A phenylalanine in a loop, just ahead of three consecutive aspartates, is the most distinctive residue of this site on immunity protein 35 of a polymorphic toxin system from Nocardia. The binder is a helical miniprotein of 63 residues. All structures and binding outcomes here are computed, and none has been checked by experiment.

Target sequence: MAAVDTMDIHAYPTECTTPVTLAEAERLTERYLSFDDDAGRGIANRITEFDTCFVVVAIFTPPPATENRTPPSPLPIGGTVSTIDKATGAITLWPTYPPDLVAEHHAAAVRTNRLIIEETWPASS

Starting binder: QKISKKELIKLAEEFIKENDYSEYMFRRLKRMLLGNYSIFKSKEDVKEFFEKFKEYIDYYFLN

Predicted structure:
């Protein structure tokens, strides 16, 4: 894990009350990490609290087992893990690593001032 | 040469249009690409990811 301690982590700004509580993390998840159609598509976000952040994981519901379909391997296809920094509310998007590992990387970045908050989210269109 | 986030989003937009995917799929793909940004070394890595994304859509959203 030594390499992770030298890497800047880039986060995107949010409008929030700080320090971020669980209730605020739920609001931020809905505002910034959920898409309008997620519930209808069987996608939910699971929030786990850690010392310096909340880790948000998107959980996808597999199709009904009405046929012998083989799931794609391996799952999930990256980008379904996010952190919400407690001090700032800023959101970092991560590869699909275990939540404990993501939280460790986040905490290390906070301790060493490597959490870089961008001015804006990348362009949407 | 490392791809920029702006260039990555442009490639995603082109991919979505090429396959006639929805705006929802575009937003989902963008989220996934940005989350995996640190692992992309070249455009070839991104194109390989697009093929995995097609498998993902086929499994979770199409049927």
């Amino acid at each position: 894990m030594a390499a992770v301690d030298t890497m800047d982590i880039h986060a995107y700004p949010t409008e929030c009350t700080t320090p971020v509580t669980l209730a605020e993390a739920e609001r931020l998840t809905e505002r910034y990490l959920s898409f309008d159609d997620d519930a209808g598509r069987g996608i939910a976000n699971r929030i786990t609290e850690f010392d310096t952040c909340f880790v948000v994981v998107a959980i996808f519901t597999p199709p009904p087992a009405t046929e012998n379909r083989t799931p794609p391997s391996p799952l999930p296809i990256g980008g379904t893990v996010s952190t919400i920094d407690k001090a700032t509310g800023a959101i970092t998007l991560w590869p699909t690593y275990p939540p404990d590992l993501v939280a460790e990387h986040h905490a290390a970045a906070v301790r060493t001032n490597r959490l870089i908050i961008e001015e804006t989210w990348p362009a949407s269109s | 040469q490392k791809i920029s986030k702006k260039e990555l989003i442009k490639l995603a937009e082109e991919f979505i249009k090429e396959n006639d995917y929805s705006e929802y799929m575009f937003r989902r793909l963008k989220r996934m690409l940005l989350g995996n940004y640190s692992i992309f070394k070249s455009k070839e890595d991104v194109k390989e990811f697009f093929e995995k994304f097609k498998e993902y859509i086929d499994y979770y959203f199409l049927n």

Mutations are always in the binder. Each variant is made from, and compared with, the working design, meaning the best one so far.

## Variant 1

Ile9 to Leu, Leu34 to Gln and Phe53 to Val are strongly disfavored by the calculation. Originally, Ile9 in helix 1 and Leu34 in helix 2 both lean on target Pro122, and Leu34 also meets target Leu93. The variant has no reliable docked structure to inspect. A polar amide may suit that nonpolar patch poorly, while shrinking Phe53, which has no lasting target contact, could loosen the fold.

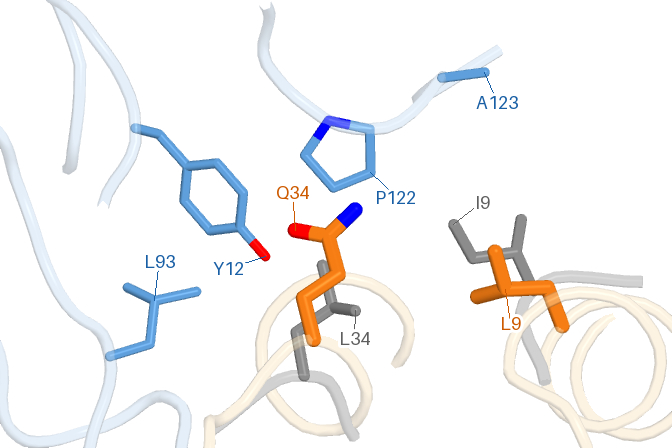
Leu34 to Gln and Ile9 to Leu near target Leu93 and Pro122, with old side chains gray, new ones orange and target residues blue. Here and below, any dashes link polar atoms that lie close in one sampled model; a bond that most other predictions lack is treated as absent in the text.

## Variant 2

With Glu23 to Arg, Tyr24 to Trp, Met32 to Glu and Glu55 to Asp, the binder is predicted to bind more weakly. In helix 2, Trp24 keeps the hydrogen bond to target Asp38 but trades target Phe35 for Ile43. Glu32 puts a charge against target Gly78, where methionine grazed a nonpolar surface, which may be costly. Positions 23 and 55 make no persistent contact.

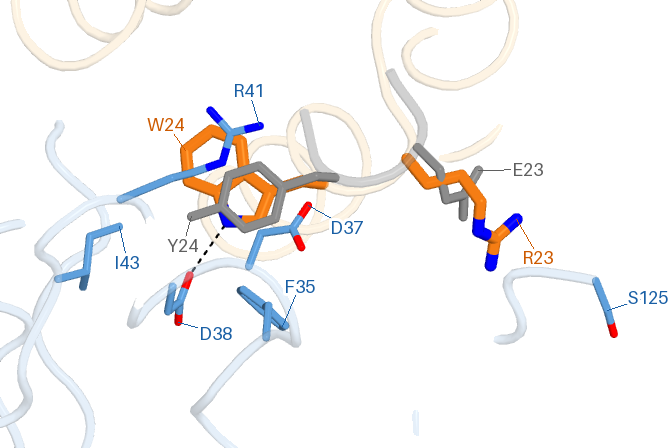
Tyr24 to Trp and Glu23 to Arg, with target Phe35, Asp38, Arg41 and Ile43.

## Variant 3

Lys5 to Leu and Ile39 to Ala come out behind in the prediction. Leucine reaches target Pro122 but cannot replace the lysine's hydrogen bond to target Tyr12, and binder Ile9 slips off that proline. Ala39 gives up a faint contact with target Tyr97. The missing hydrogen bond is one plausible cause.

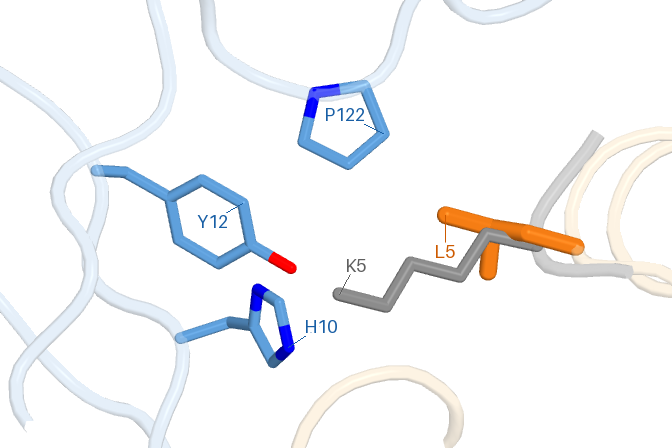
Lys5 to Leu beside target His10, Tyr12 and Pro122.

## Variant 4

Tyr24 to Asn and Tyr56 to Phe are predicted to boost binding, and both enter the working design. Asn24 only brushes the target's acidic loop, giving up the tyrosine's packing and its hydrogen bond to Asp38. In helix 3, Phe56 still rests on target Phe60 and Ile77, where shedding a hydroxyl may suit the nonpolar surroundings. Binder Lys5 also gains target Pro122, but the contacts do not clearly explain the improvement.

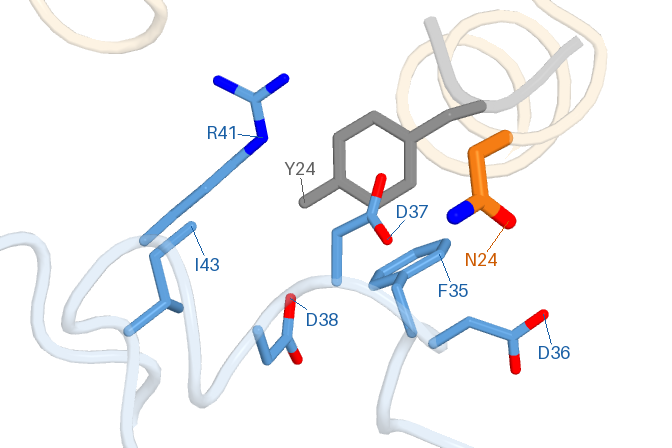
Tyr24 to Asn at target Phe35, Asp36, Asp37 and Asp38.

## Variant 5

The calculation disfavors Arg27 to Lys, Leu34 to Ile and Tyr59 to Ala. Lys27 and Ile34 retain their predecessors' partners. Tyr59 in helix 3, however, spreads across target Pro62, Pro63, Thr70, Pro71 and Pro72, and alanine reaches only the last. Aromatic rings stack well on prolines, so this truncation is the likeliest cause.

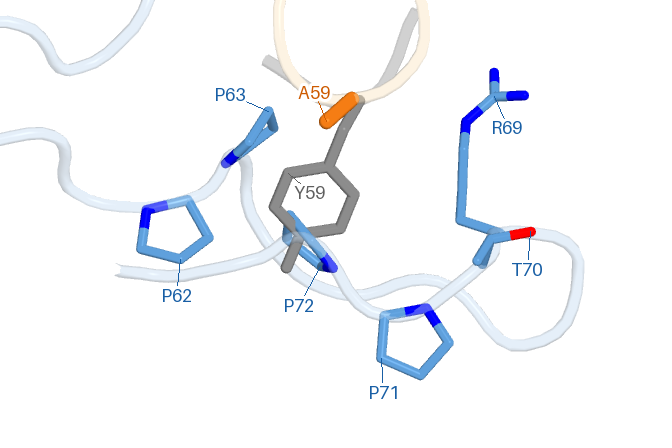
Tyr59 to Ala among target Pro62, Pro63, Pro71 and Pro72.

## Variant 6

Lys10 to Tyr together with Tyr60 to Arg is predicted to diminish binding. Position 10 just grazes target Ser124 either way. Binder Tyr60 covers target Phe60, Thr61 and Pro62, whereas arginine keeps only the phenylalanine, and binder Tyr59 loses Pro62 as well. A flexible, charged chain seems a poor substitute for a ring here.

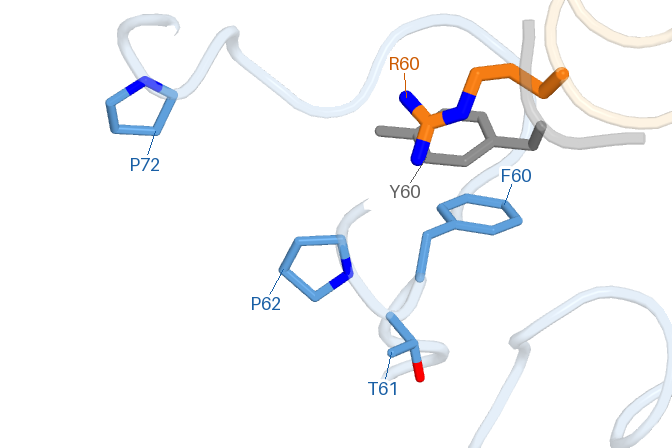
Tyr60 to Arg against target Phe60, Thr61 and Pro62.

## Variant 7

Ile9 to Leu, Arg31 to His and Asn36 to Tyr come out ahead in the prediction, and all three are carried forward. At the end of helix 2, Tyr36 replaces a hydrogen bond to the backbone of target Ile77 with packing on Pro76, Thr80 and Pro95 and hydrogen bonds to Thr96. That broader footprint may drive the gain. His31 gives up target Leu33 and Leu93, keeps Phe35 and reaches Trp121, while Leu9 preserves the isoleucine's contacts.

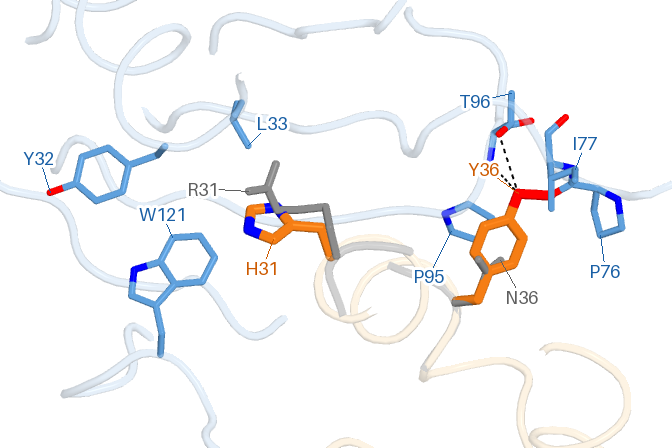
Arg31 to His and Asn36 to Tyr, with target Leu33, Pro76, Pro95, Thr96 and Trp121.

## Variant 8

A binder carrying Arg28 to Gln and Phe56 to His is predicted to bind worse. Arg28 in helix 2 forms salt bridges with target Asp37 and Asp38, which neutral glutamine cannot do. The more polar His56 shifts from target Phe60 to Ile77. Either change could account for the decline.

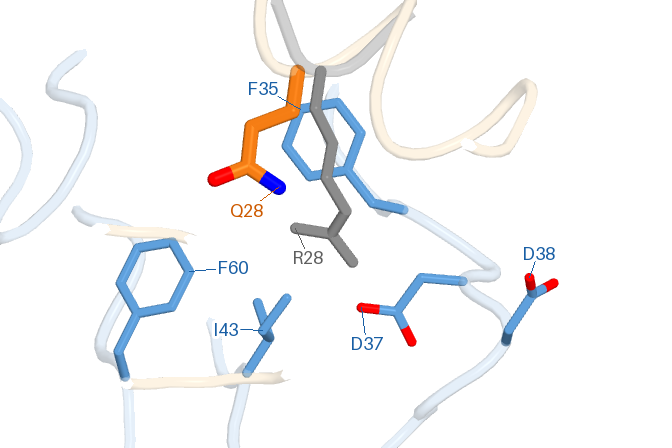
Arg28 to Gln near target Phe35, Asp37, Asp38 and Phe60.

## Variant 9

Leu9 to Phe, Arg28 to His, Leu34 to Lys and Asp58 to Glu fall far behind in the prediction. No trustworthy complex emerges, so explanations are tentative. Histidine, shorter and mostly neutral, is unlikely to sustain the salt bridges of Arg28, and lysine brings a charge to the site beside target Leu93 and Pro122. Both variants with a polar residue at position 34 have failed to dock convincingly.

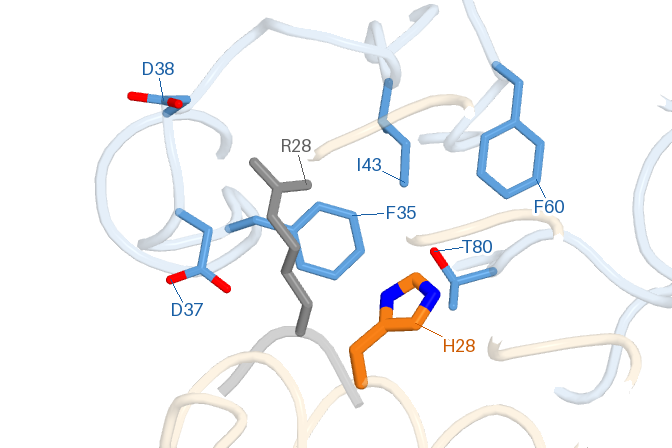
Arg28 to His, with target Phe35, Asp37 and Asp38.

## Variant 10

Met25 to Asp and Leu34 to Ile leave predicted binding about the same, and neither is kept. Asp25 in helix 2 gains a salt bridge to target Arg41, and Ile34 adds target Tyr12 to the leucine's partners. Perhaps offsetting this, binder Asn24 and Arg27 lose hydrogen bonds to the target backbone. Isoleucine appears tolerable at position 34.

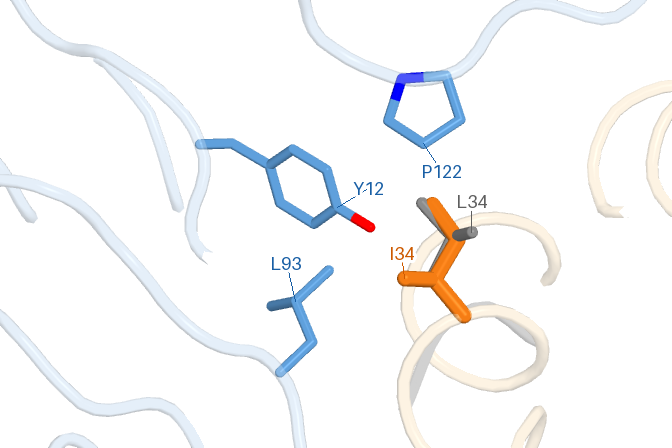
Leu34 to Ile among target Tyr12, Leu93 and Pro122.

## Variant 11

Leu9 to Glu, Asn24 to Gln and Lys52 to Arg are predicted to diminish binding sharply. Leu9 lies along target Pro122, Ala123 and Ser124, but glutamate scarcely reaches Ala123. Binder Lys5 and Lys6 lose contacts too, suggesting that helix 1 disengages without its hydrophobic anchor. Gln24 drops a hydrogen bond to target Asp37, and Arg52 moves from target Leu75 to Ile77.

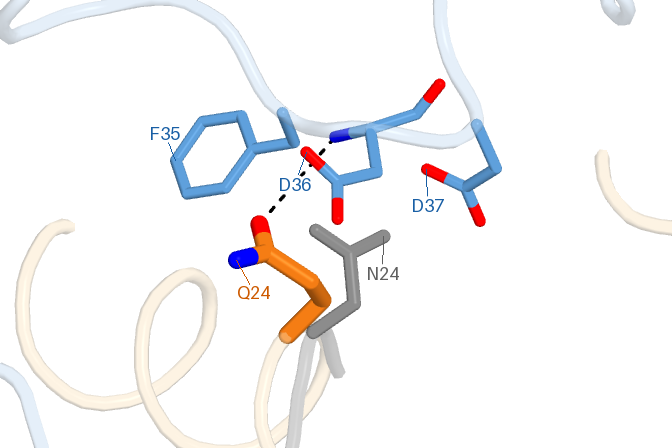
Asn24 to Gln beside target Phe35, Asp36 and Asp37.

## Variant 12

The calculation is essentially indifferent to His31 to Met and Lys52 to Trp, so the working design stands. Met31 adds target Leu93. In helix 3, Trp52 extends beyond target Leu75 to Pro72, Ile77 and Gly78 and hydrogen bonds to the Ser73 backbone. Small losses at binder Arg27 and Tyr36 may cancel these gains; more contact does not guarantee a better prediction.

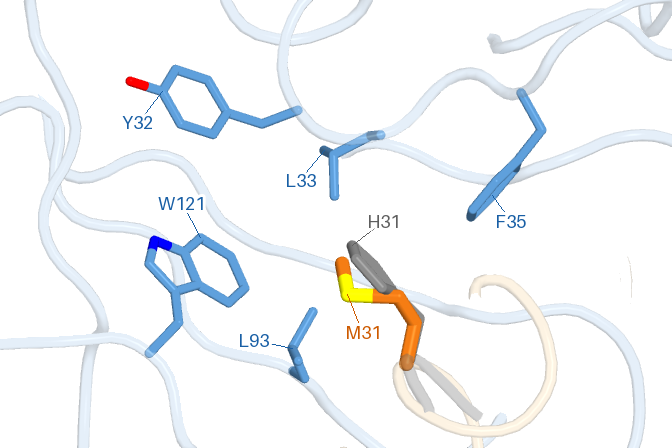
His31 to Met near target Phe35, Leu93 and Trp121.

## Variant 13

Lys10 to Arg and Lys41 to Phe make little difference to predicted binding and are set aside. Both basic residues at position 10 only skim target Ser124, and loop position 41 has no consistent target partner. These positions seem too peripheral to matter much.

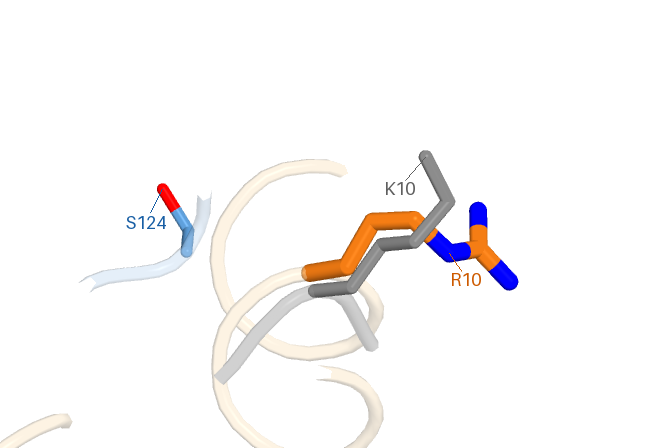
Lys10 to Arg next to target Ser124.

## Variant 14

Glu55 to Arg, Phe56 to Leu and Leu62 to Lys come out level with the working design in the prediction and are not adopted. Arg55 forfeits the hydrogen bonds to target Ser73, which thus appear dispensable. Leu56 sits on target Phe60 and Ile77, suggesting that an aliphatic side chain can serve there. Lys62 keeps a hydrogen bond to target Arg69 through its own backbone.

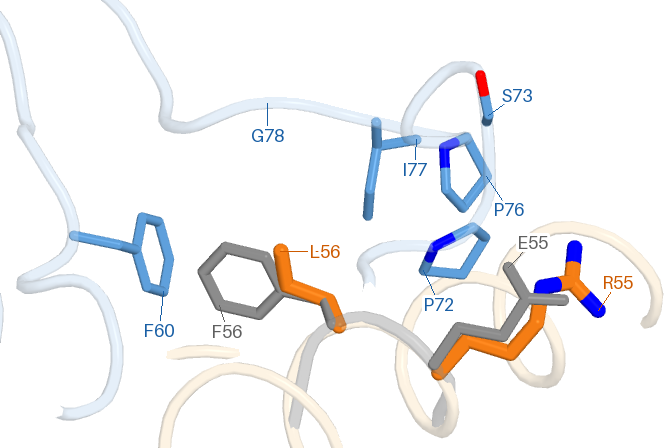
Phe56 to Leu and Glu55 to Arg, with target Phe60, Pro72, Ser73 and Ile77.

## Variant 15

Weaker binding is predicted for Leu9 to Thr, Glu55 to Gln and Tyr60 to Trp. Trp60 widens its footprint to target Pro63 and Leu75, and Gln55 exchanges target Ser73 for Pro76. The small, polar Thr9 loses its hold on the target's C-terminal tail, as do binder Lys6 and Glu13. That release probably outweighs the added packing.

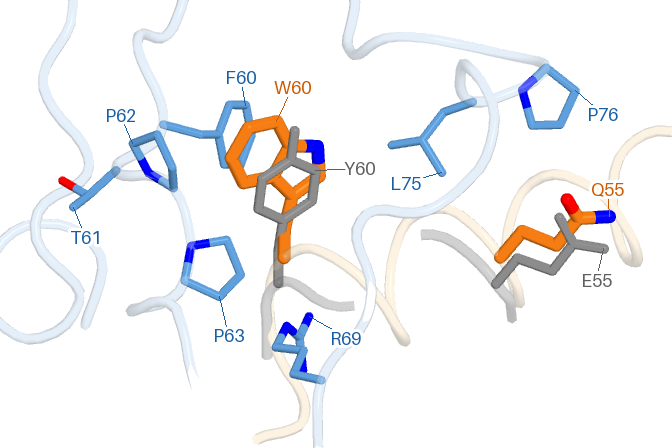
Tyr60 to Trp and Glu55 to Gln, with target Phe60, Pro63, Leu75 and Pro76.

## Variant 16

His31 to Phe and Leu34 to Phe are predicted to bind much more weakly. Phe31 gains target Leu33 and Leu93, but Phe34 loses Leu93, and binder Lys5 and Lys6 lose their partners. Two large rings a helical turn apart may crowd the patch and displace helix 1, so hydrophobicity alone seems insufficient.

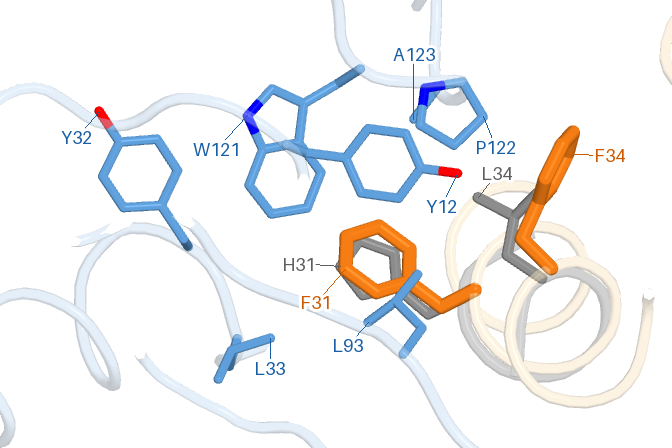
His31 to Phe and Leu34 to Phe near target Leu33, Leu93, Trp121 and Pro122.

## Variant 17

The calculation favors Met25 to Asp, Lys30 to Gln, Ile39 to Leu and Glu55 to Asp, and all four join the working design. Asp25 pairs with target Arg41, and neighboring binder Asn24 gains packing on target Phe35 and Asp37. Asp55 trades hydrogen bonds with target Ser73 for contact with Pro72. Leu39 lightly touches target Pro95 and Tyr97, and Gln30 has no stable partner. The salt bridge may help, but it also formed in variant 10 without a net gain, so no single mutation earns the credit.

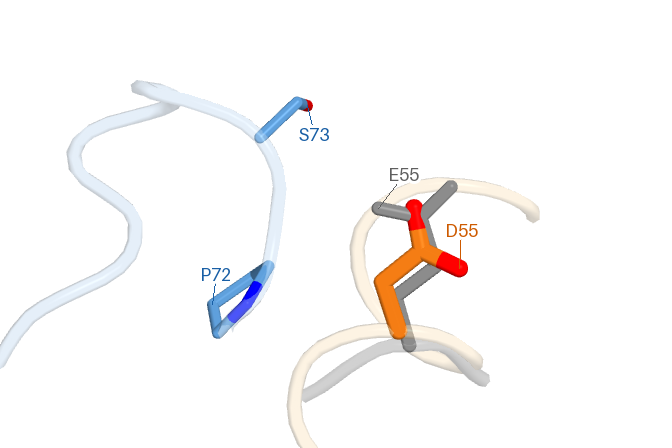
Glu55 to Asp beside target Pro72 and Ser73.

## Variant 18

Lys5 to Ile, His31 to Arg, Lys52 to Glu and Leu62 to Asn are predicted to bind worse. Arg31 gains target Phe35 and a hydrogen bond to the Leu33 backbone. Against that, Ile5 loses the hydrogen bond to target Tyr12, as leucine did in variant 3, while Glu52 and Asn62 loosen their hold on target Ile77 and Arg69, respectively. These losses may add up.

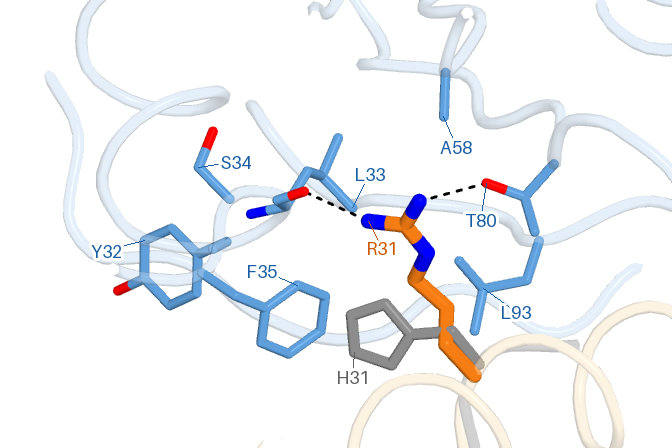
His31 to Arg near target Leu33, Phe35 and Leu93.

## The resulting design

Variant 17 is the best overall, with a confidently modelled interface, and is predicted to bind far better than the start. It carries Leu9, Asn24, Asp25, Gln30, His31, Tyr36, Leu39, Asp55 and Phe56 from variants 4, 7 and 17.

Final binder: QKISKKELLKLAEEFIKENDYSENDFRRLQHMLLGYYSLFKSKEDVKEFFEKFKDFIDYYFLN

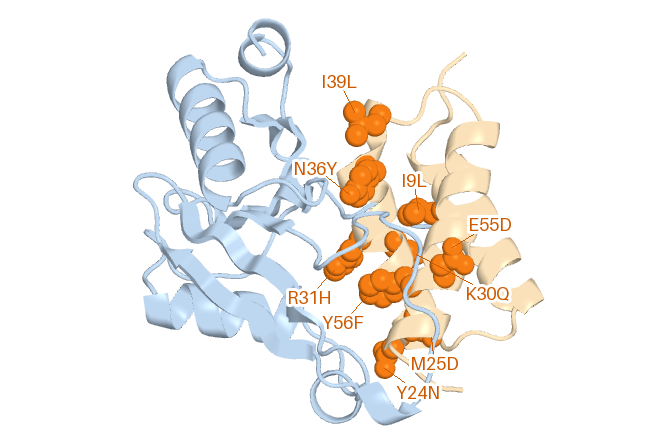
The final complex, with the target pale blue, the binder pale orange and side chains that differ from the start as orange spheres.

## What the target wants

Because mutations arrive in groups, individual preferences are inferred. The predictions favor leucine or isoleucine at binder positions 9 and 34, around target Pro122 and Leu93, with Lys5 hydrogen bonding to target Tyr12. At the target's charged patch, they favor Arg28 facing Asp37 and Asp38, a compact Asn24 and possibly Asp25 opposite Arg41.

The target's prolines appear to suit aromatic rings: binder Tyr36 on Pro95, and binder Tyr59 and Tyr60 around Pro62. Binder position 56 seems to need a nonpolar residue against target Phe60, which binder Phe61 also covers. Positions 10, 41 and 55 appear permissive.

The predictions argue against polar or bulky aromatic residues at binder positions 9 and 34, aliphatic replacements for Lys5, losing the charge of Arg28, and removing the rings at positions 59 and 60.